# Side-chain changes in a nanobody against a bdelloid glutaredoxin domain

The target is a glutaredoxin domain-containing protein from bdelloid rotifers, and the sequence shown may be only one of its domains.

Target sequence: MSGSTKNFVNNKVSARRIMVFGKSKDPDSHQVKQILEQYLLPKDSYEWIDIETRQDCKQMENYFRTLCFTDRRQTPYIFIDQLYFGSLFELNLSHKDGSLKNVLLK

The site combines a helical stretch, a neighbouring strand and a loop. The binder is a nanobody with three variable loops, CDR1 to CDR3, numbered sequentially along its chain.

Starting nanobody: DVQLVESGGGLVQAGGSLRLSCAASGFTFSDYIMYWGRQAPGKGREWVSGITRSGDFAAYASSVKGRFTISRDNAKNTLYLQMNNLKPEDTALYYCVKNKYRGGALLYSLPGTAYWGQGTQVTVSS

Modelled complex:
Amino acid sequence: MSGSTKNFVNNKVSARRIMVFGKSKDPDSHQVKQILEQYLLPKDSYEWIDIETRQDCKQMENYFRTLCFTDRRQTPYIFIDQLYFGSLFELNLSHKDGSLKNVLLK
Amino acid sequence: DVQLVESGGGLVQAGGSLRLSCAASGFTFSDYIMYWGRQAPGKGREWVSGITRSGDFAAYASSVKGRFTISRDNAKNTLYLQMNNLKPEDTALYYCVKNKYRGGALLYSLPGTAYWGQGTQVTVSS
């Protein structure tokens, strides 16, 4: 795992309150993007990055696994307030519950 | 204070069914999204299913969708998992899981952000 990949991830996660790493060809990533767009998030607080075609994609996903409790190997990876929040499962469940707005919009 | 006690596991042949229960105490059960997780031998933990506070929406891992049904009874502080058409790959220790925070979904990034029960073993023989 390269230091530049780790630094890139850490810098992005620190720079945005809501940071999502996804893949444009992944249906789960697309669904997360669509859910988040419903909340009209401030542009300076939210970023979505496509990692699919990056040369360091595998190294980046390996780093994500060190940041999670579970053996998750698939996009999207959602970070909120510098903490791993989850993926589509967690986001959609909170969205349908009605609790996601409190997490996203403080 | 928080107690999550799973039951209903056992040995079952492939194609069989089991119903898991989780008795919850020490918190206001109806205020929390609840989950079932599992851990197969030599593997990491994975989500199986989750259910909204009211019980009106449930999410499932793709590997169990159509076979498993999560439900809750808020009056009895109990979470359920109906498991049908069981497969050998469903063999795992099954855990009732509560987020540390009311309504929140921050389960992974810090140790102790979720409460896991002791688990109930499900073994599916071929």
């Amino acid at each position: 795992m390269s230091g530049s990949t780790k630094n890139f991830v850490n810098n992005k996660v620190s720079a945005r309150r809501i940071m999502v790493f996804g893949k444009s060809k992944d249906p789960d990533s697309h669904q997360v993007k669509q859910i988040l767009e419903q909340y009209l998030l401030p542009k300076d607080s939210y970023e979505w990055i496509d990692i699919e075609t990056r040369q360091d994609c595998k190294q980046m996903e390996n780093y994500f696994r060190t940041l999670c409790f579970t053996d998750r190997r698939q996009t999207p990876y959602i970070f909120i307030d510098q903490l791993y929040f989850g993926s589509l499962f967690e986001l959609n469940l909170s969205h349908k519950d009605g609790s996601l707005k409190n997490v996203l919009l403080k | 204070d928080v107690q999550l006690v799973e039951s209903g596991g056992g040995l079952v042949q492939a194609g069989g069914s089991l119903r898991l229960s989780c008795a919850a105490s020490g918190f206001t059960f109806s205020d929390y999204i609840m989950y079932w997780g599992r851990q197969a031998p030599g593997k990491g933990r994975e989500w199986v299913s989750g259910i909204t506070r009211s019980g009106d929406f449930a999410a499932y891992a793709s590997s169990v969708k159509g076979r498993f049904t999560i439900s809750r009874d808020n009056a009895k502080n109990t979470l359920y998992l109906q498991m049908n058409n069981l497969k050998p790959e469903d063999t795992a220790l099954y855990y009732c899981v509560k987020n540390k925070y009311r309504g929140g979904a921050l389960l992974y990034s810090l140790p102790g952000t979720a409460y896991w029960g002791q688990g109930t073993q499900v073994t599916v023989s071929s």

CDR1 and CDR2 face the target's helical residues F89, L93, K96 and D97, while CDR3 reaches the strand at Y84 and F85 and the loop at R72. All structures and outcomes here are computational predictions, and none has been measured experimentally. Each change names a binder residue, and its contact partners belong to the target.

## Candidate 1: A105S

A105 in CDR3 rests against target F85. If A105S is tested, it should come out level with the starting design. Serine only grazes F85 and S94, while binder L110 picks up F69. The hydroxyl seems to add nothing, and alanine stays.

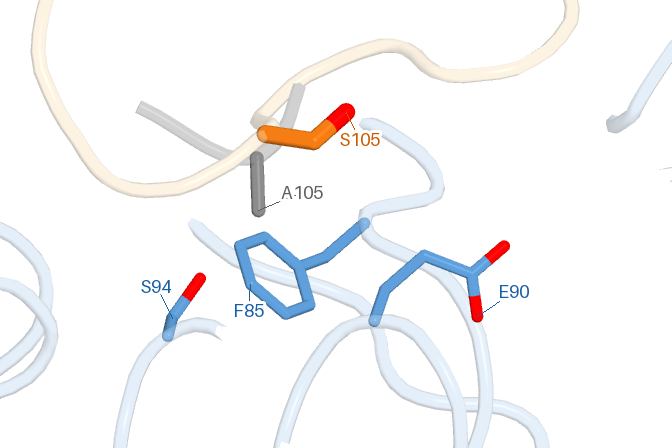
A105S beside target F85, E90 and S94, with the old side chain gray, the new one orange and the target's residues blue. Dashes in these pictures mark polar contacts in a single prediction; some don't hold up in repeat predictions, and the text doesn't count them.

## Candidate 2: I33L and F57Y

I33 in CDR1 touches target L93 and D97, and F57 in CDR2 lies against L93 and K96. Predicted affinity after both changes stands about level with the start. Both conservative replacements keep their partners, and Y57 adds a hydrogen bond to N92 without evident benefit. Neither is kept.

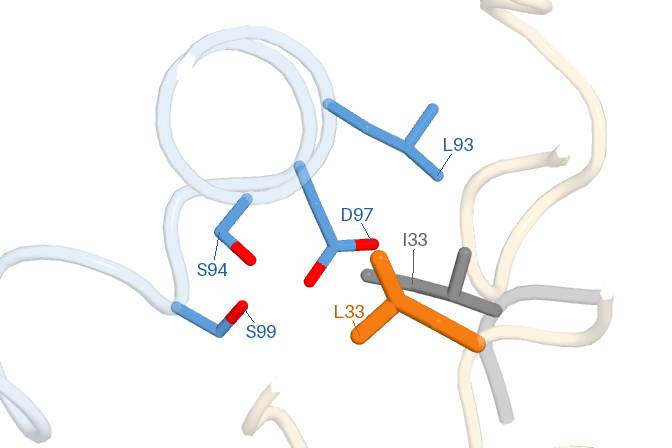
I33L with target L93, S94, D97 and S99.

## Candidate 3: A59M and L110A

A59 in CDR2 contacts target F89, and L110 in CDR3 contacts L83. Should this pair be adopted, the target is expected to be held more tightly. M59 spans F89, N92 and L93, while A110 has no stable partner and binder F57 loses L93. Methionine's long, flexible chain plausibly covers more of the hydrophobic helix face, though neither change is tried alone. Both carry forward.

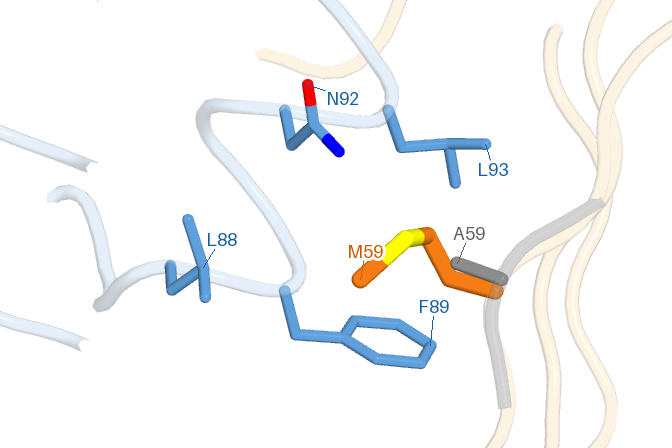
A59M with target L88, F89, N92 and L93.

## Candidate 4: T52Y

T52 in CDR2 sits against target K96 and D97. If tested, T52Y should come out far behind the best design so far. No reliable binding pose emerges, perhaps because the ring needs more room than the helix leaves. Threonine stays.

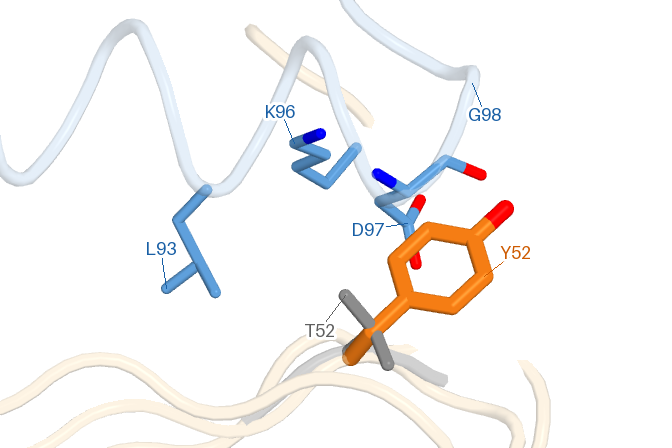
T52Y overlaid on the earlier pose, with target L93, K96, D97 and G98.

## Candidate 5: G50P and F57L

In CDR2, G50 skims target F89 and L93, and F57 leans on K96. Computed affinity after these changes stands far below that of the best design so far. The binder's placement becomes uncertain. Proline may strain the backbone, or leucine may poorly replace the flat ring. Both are dropped.

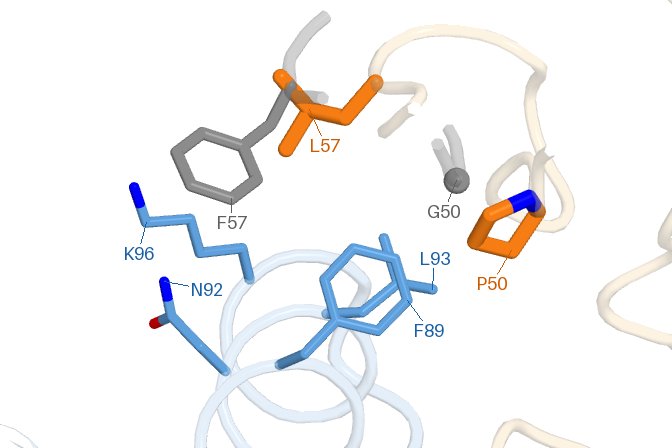
F57L and G50P with target F89, N92, L93 and K96.

## Candidate 6: I33L and F57V

I33 contacts target L93 and D97, and F57 contacts K96. Should I33L and F57V be adopted, the predicted hold on the target is much weaker. The model finds no convincing complex, and neither change is kept. I33L was tolerated in candidate 2, so suspicion falls on the short valine.

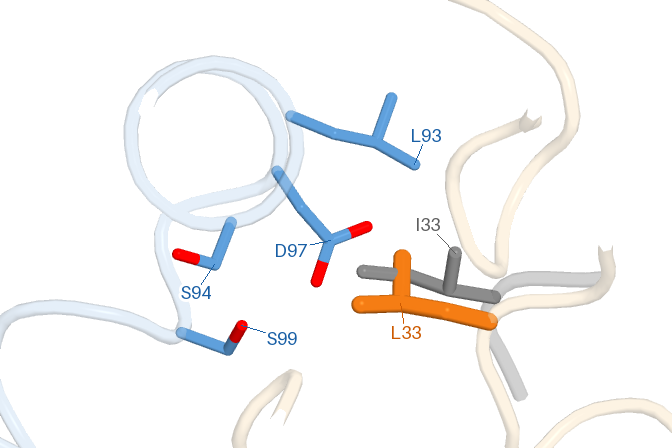
I33L beside target L93, S94, D97 and S99.

## Candidate 7: T52L

Position 52 again offers threonine to target K96 and D97. If T52L is tested, it should finish far behind the best design so far. As with tyrosine, no dependable pose results. Both failures suggest that this spot needs threonine's compactness or its hydroxyl, and T52 remains.

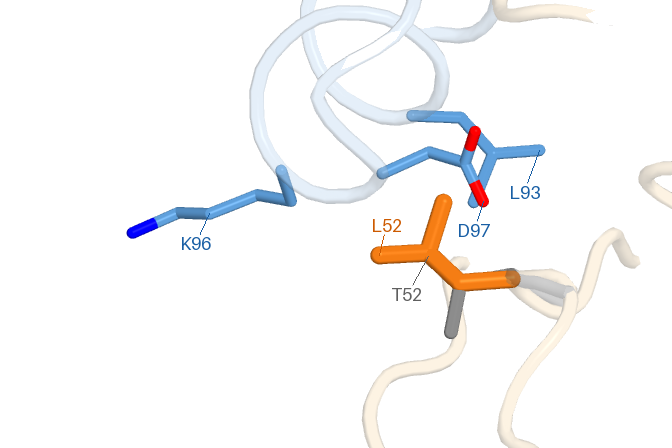
T52L overlaid on the earlier pose, with target L93, K96 and D97.

## Candidate 8: A105P and L107Y

In CDR3, A105 touches target F85 and L107 only brushes it. Modelled affinity after both changes stands above that of the best design so far. P105 meets F85, S94, S99 and V103, and Y107 covers I80, L83, F85 and V103. Binder Y108 gains a hydrogen bond to T70, and F57 now reaches N92 and L93. The two new rings probably bury more of the hydrophobic patch around F85, and proline may stiffen the loop. Both carry forward.

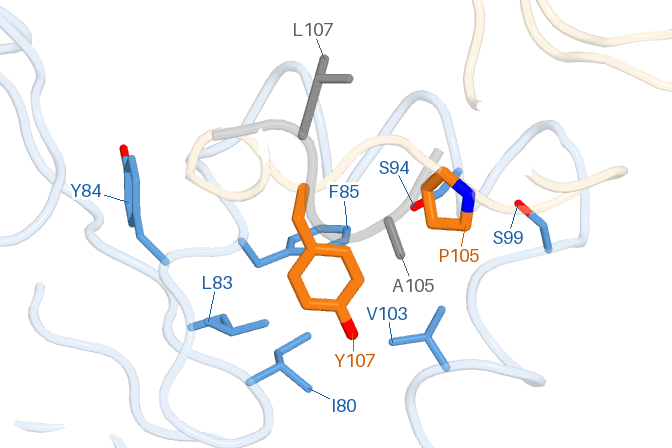
A105P and L107Y with target I80, L83, Y84, F85, S94, S99 and V103.

## Candidate 9: Y35H and F57S

Y35 in CDR1 lies on target F89 and L93, and F57 on N92, L93 and K96. Should these changes be adopted, the target is predicted to be held far more weakly. No pose is trustworthy, and both are discarded. Smaller, more polar side chains probably suit this oily surface poorly, though either could be responsible.

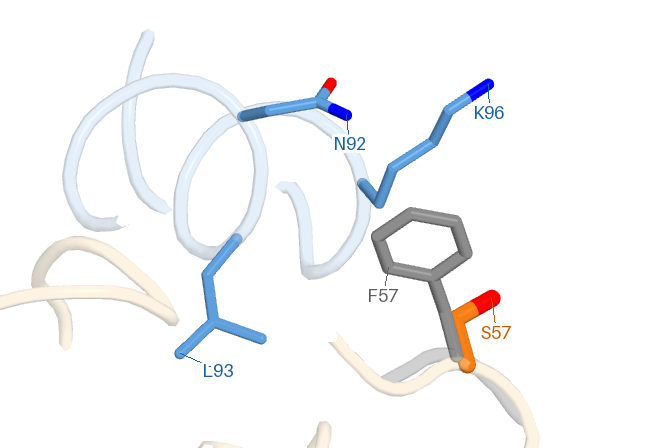
F57S overlaid on the earlier pose, with target N92, L93 and K96.

## Candidate 10: Y107L and Y108F

Y107 covers the target's F85 patch. Y108 hydrogen-bonds to T70, touches R72 and Y84, and pairs backbones with F85. If tested, the pair should come out behind the best design so far. L107 retains only F85, F108 barely reaches C68, and binder S109 loses its backbone bond to Y84. Reduced coverage and the missing polar tip at 108 may both loosen CDR3. The tyrosines stay.

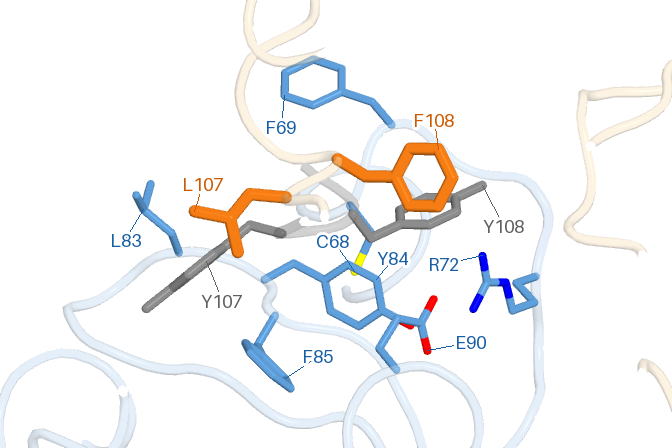
Y108F and Y107L with target C68, F69, R72, L83, Y84, F85 and E90.

## Candidate 11: M59A and Y107S

M59 now contacts target L88, F89, N92 and L93, while Y107 contacts I80, L83, F85 and V103. Predicted affinity after these changes stands far below that of the best design so far. A59 keeps only F89, S107 grazes the strand, and binder Y108 loses its hydrogen bonds to T70 and F85. Uncovering two hydrophobic patches is the likely cost, and neither change survives.

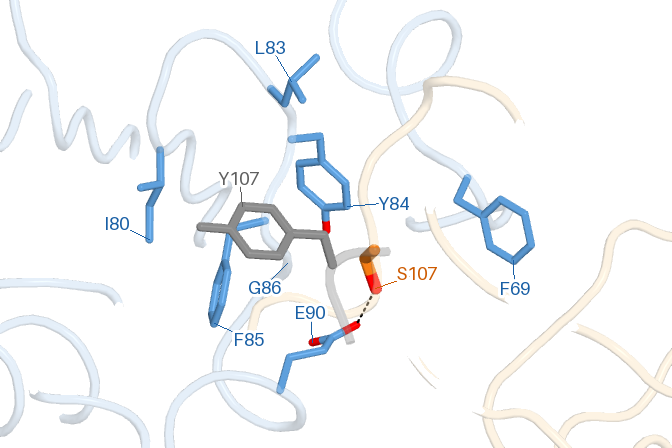
Y107S with target I80, L83, Y84 and F85.

## Candidate 12: G50R and Y107W

G50 lies just within reach of target F89 and L93, and Y107 sits on the F85 patch. Should both changes be adopted, the expected grip is far weaker. The complex has no credible arrangement, and both are dropped. Arginine may force bulk and charge into a tight hydrophobic space, so tryptophan cannot be judged separately.

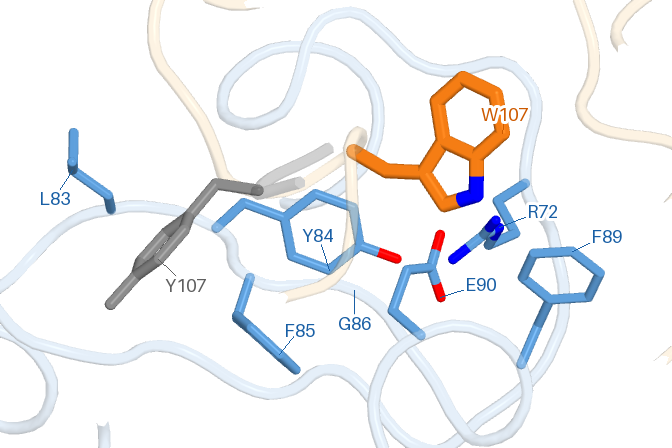
Y107W overlaid on the earlier pose, with target L83, Y84, F85 and E90.

## Candidate 13: I33L and Y35W

In CDR1, I33 touches target L93 and D97, and Y35 touches F89 and L93. If tested, this candidate should land far behind the best design so far. The model cannot place it reliably, so it is set aside. Tryptophan crowding the helix is one explanation, although I33L is also present.

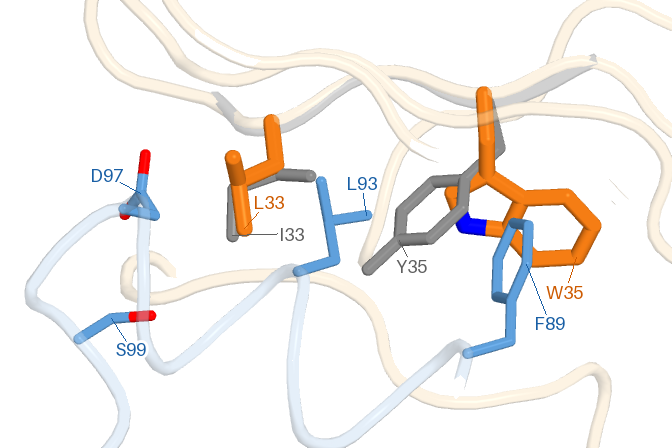
I33L and Y35W overlaid on the earlier pose, with target F89, L93, D97 and S99.

## Candidate 14: G103P and Y108E

In CDR3, G103 lightly touches target S99, and Y108 engages T70, R72, Y84 and F85. Computed affinity after these changes stands about level with that of the best design so far. P103 has no lasting contact. E108 keeps the T70 hydrogen bond, forms a salt bridge with R72 and pairs backbones with Y84 and F85, but nearby E90 shares its negative charge. Attraction and repulsion may cancel. Neither change is kept.

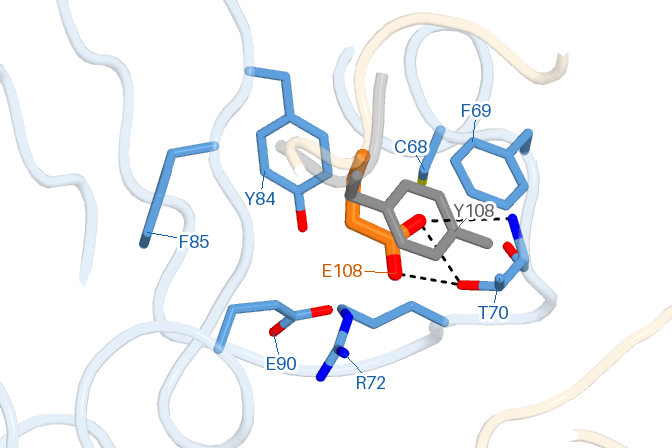
Y108E with target T70, R72, Y84, F85 and E90.

## Candidate 15: F57Y and L106P

F57 contacts target N92, L93 and K96, while L106 in CDR3 skims F85 and E90. Should the pair be adopted, the target is predicted to be held more weakly. Y57 hydrogen-bonds to N92 but loses L93, and P106 makes no steady contact. Binder P105 loses S94 and V103, and Y107 loses I80. Since F57Y was tolerated earlier, a second consecutive proline distorting CDR3 seems the likelier cause. Both are dropped.

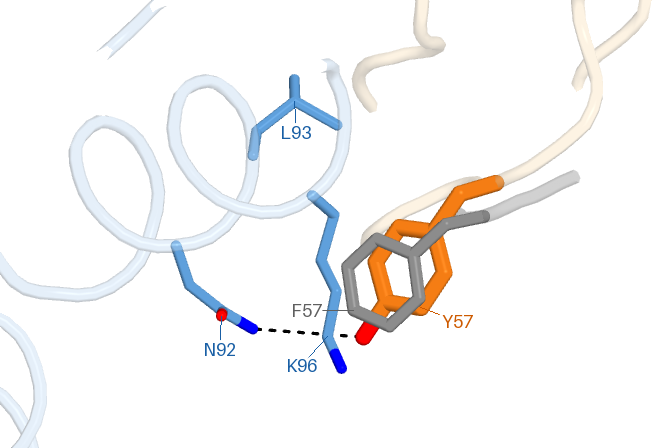
F57Y with target N92, L93 and K96.

## Candidate 16: Y35L

Y35 rests on target F89 and L93. If Y35L is tested, it should come out ahead of the best design so far. Leucine touches only F89, but binder L106 now meets F89 and E90 and makes a backbone hydrogen bond to S94. Binder F57, P105 and Y107 lose L93, S94 and I80, respectively. A smaller side chain that remains nonpolar may let CDR3 settle against the helix. The change carries forward.

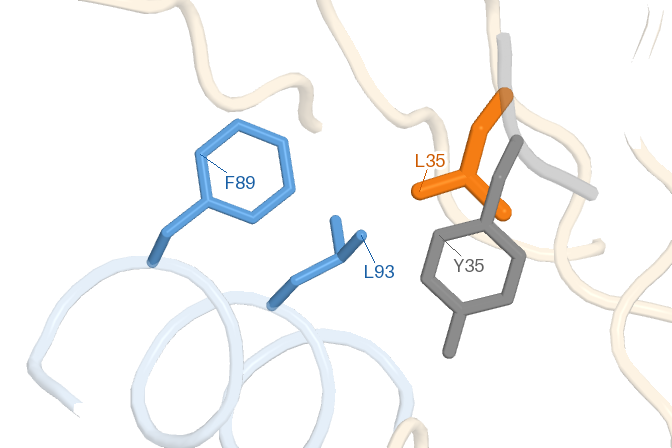
Y35L with target F89 and L93.

## Candidate 17: R53Y and F57V

R53 in CDR2 holds target D97 through a salt bridge and hydrogen bonds, and F57 touches N92 and K96. Modelled affinity after these changes stands far below that of the best design so far. No convincing pose remains, and both are dropped. Losing the charge pair probably hurts, but F57V also featured in an earlier steep decline.

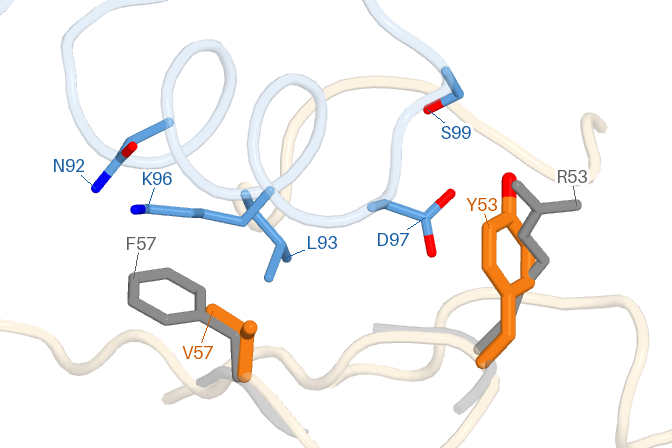
R53Y and F57V overlaid on the earlier pose, with target N92, L93, K96, D97 and S99.

## The resulting design

Candidate 16 is the best overall, carrying Y35L, A59M, A105P, L107Y and L110A. Its modelled interface is confident, and it is predicted to bind far better than the start.

Final nanobody: DVQLVESGGGLVQAGGSLRLSCAASGFTFSDYIMLWGRQAPGKGREWVSGITRSGDFAMYASSVKGRFTISRDNAKNTLYLQMNNLKPEDTALYYCVKNKYRGGPLYYSAPGTAYWGQGTQVTVSS

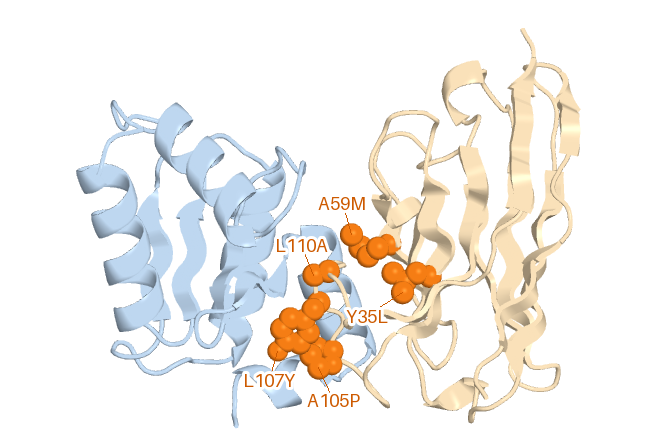
The final complex, with the target pale blue, the binder pale orange and side chains that differ from the start as orange spheres.

## What this target wants from a binder

Along the target's F89 and L93 helix face, the predictions favor nonpolar binder side chains: isoleucine at 33, leucine at 35 and methionine at 59, with framework W47 touching F89 and hydrogen-bonding to E90. Near K96 and D97, they favor compact T52, positively charged R53 and an aromatic ring at 57.

In CDR3, they favor P105 and Y107 together against target F85, with L106 free to reach the helix. Position 108 appears to need a hydrogen-bonding tip for T70, supplied by tyrosine or glutamate.

The clearest thing to avoid is a larger, more hydrophobic residue at 52. The predictions also disfavor replacing G50, removing the ring at 57, shrinking 59 or 107, and putting histidine or tryptophan at 35 or proline at 106, though these warnings rest on paired changes and are less certain.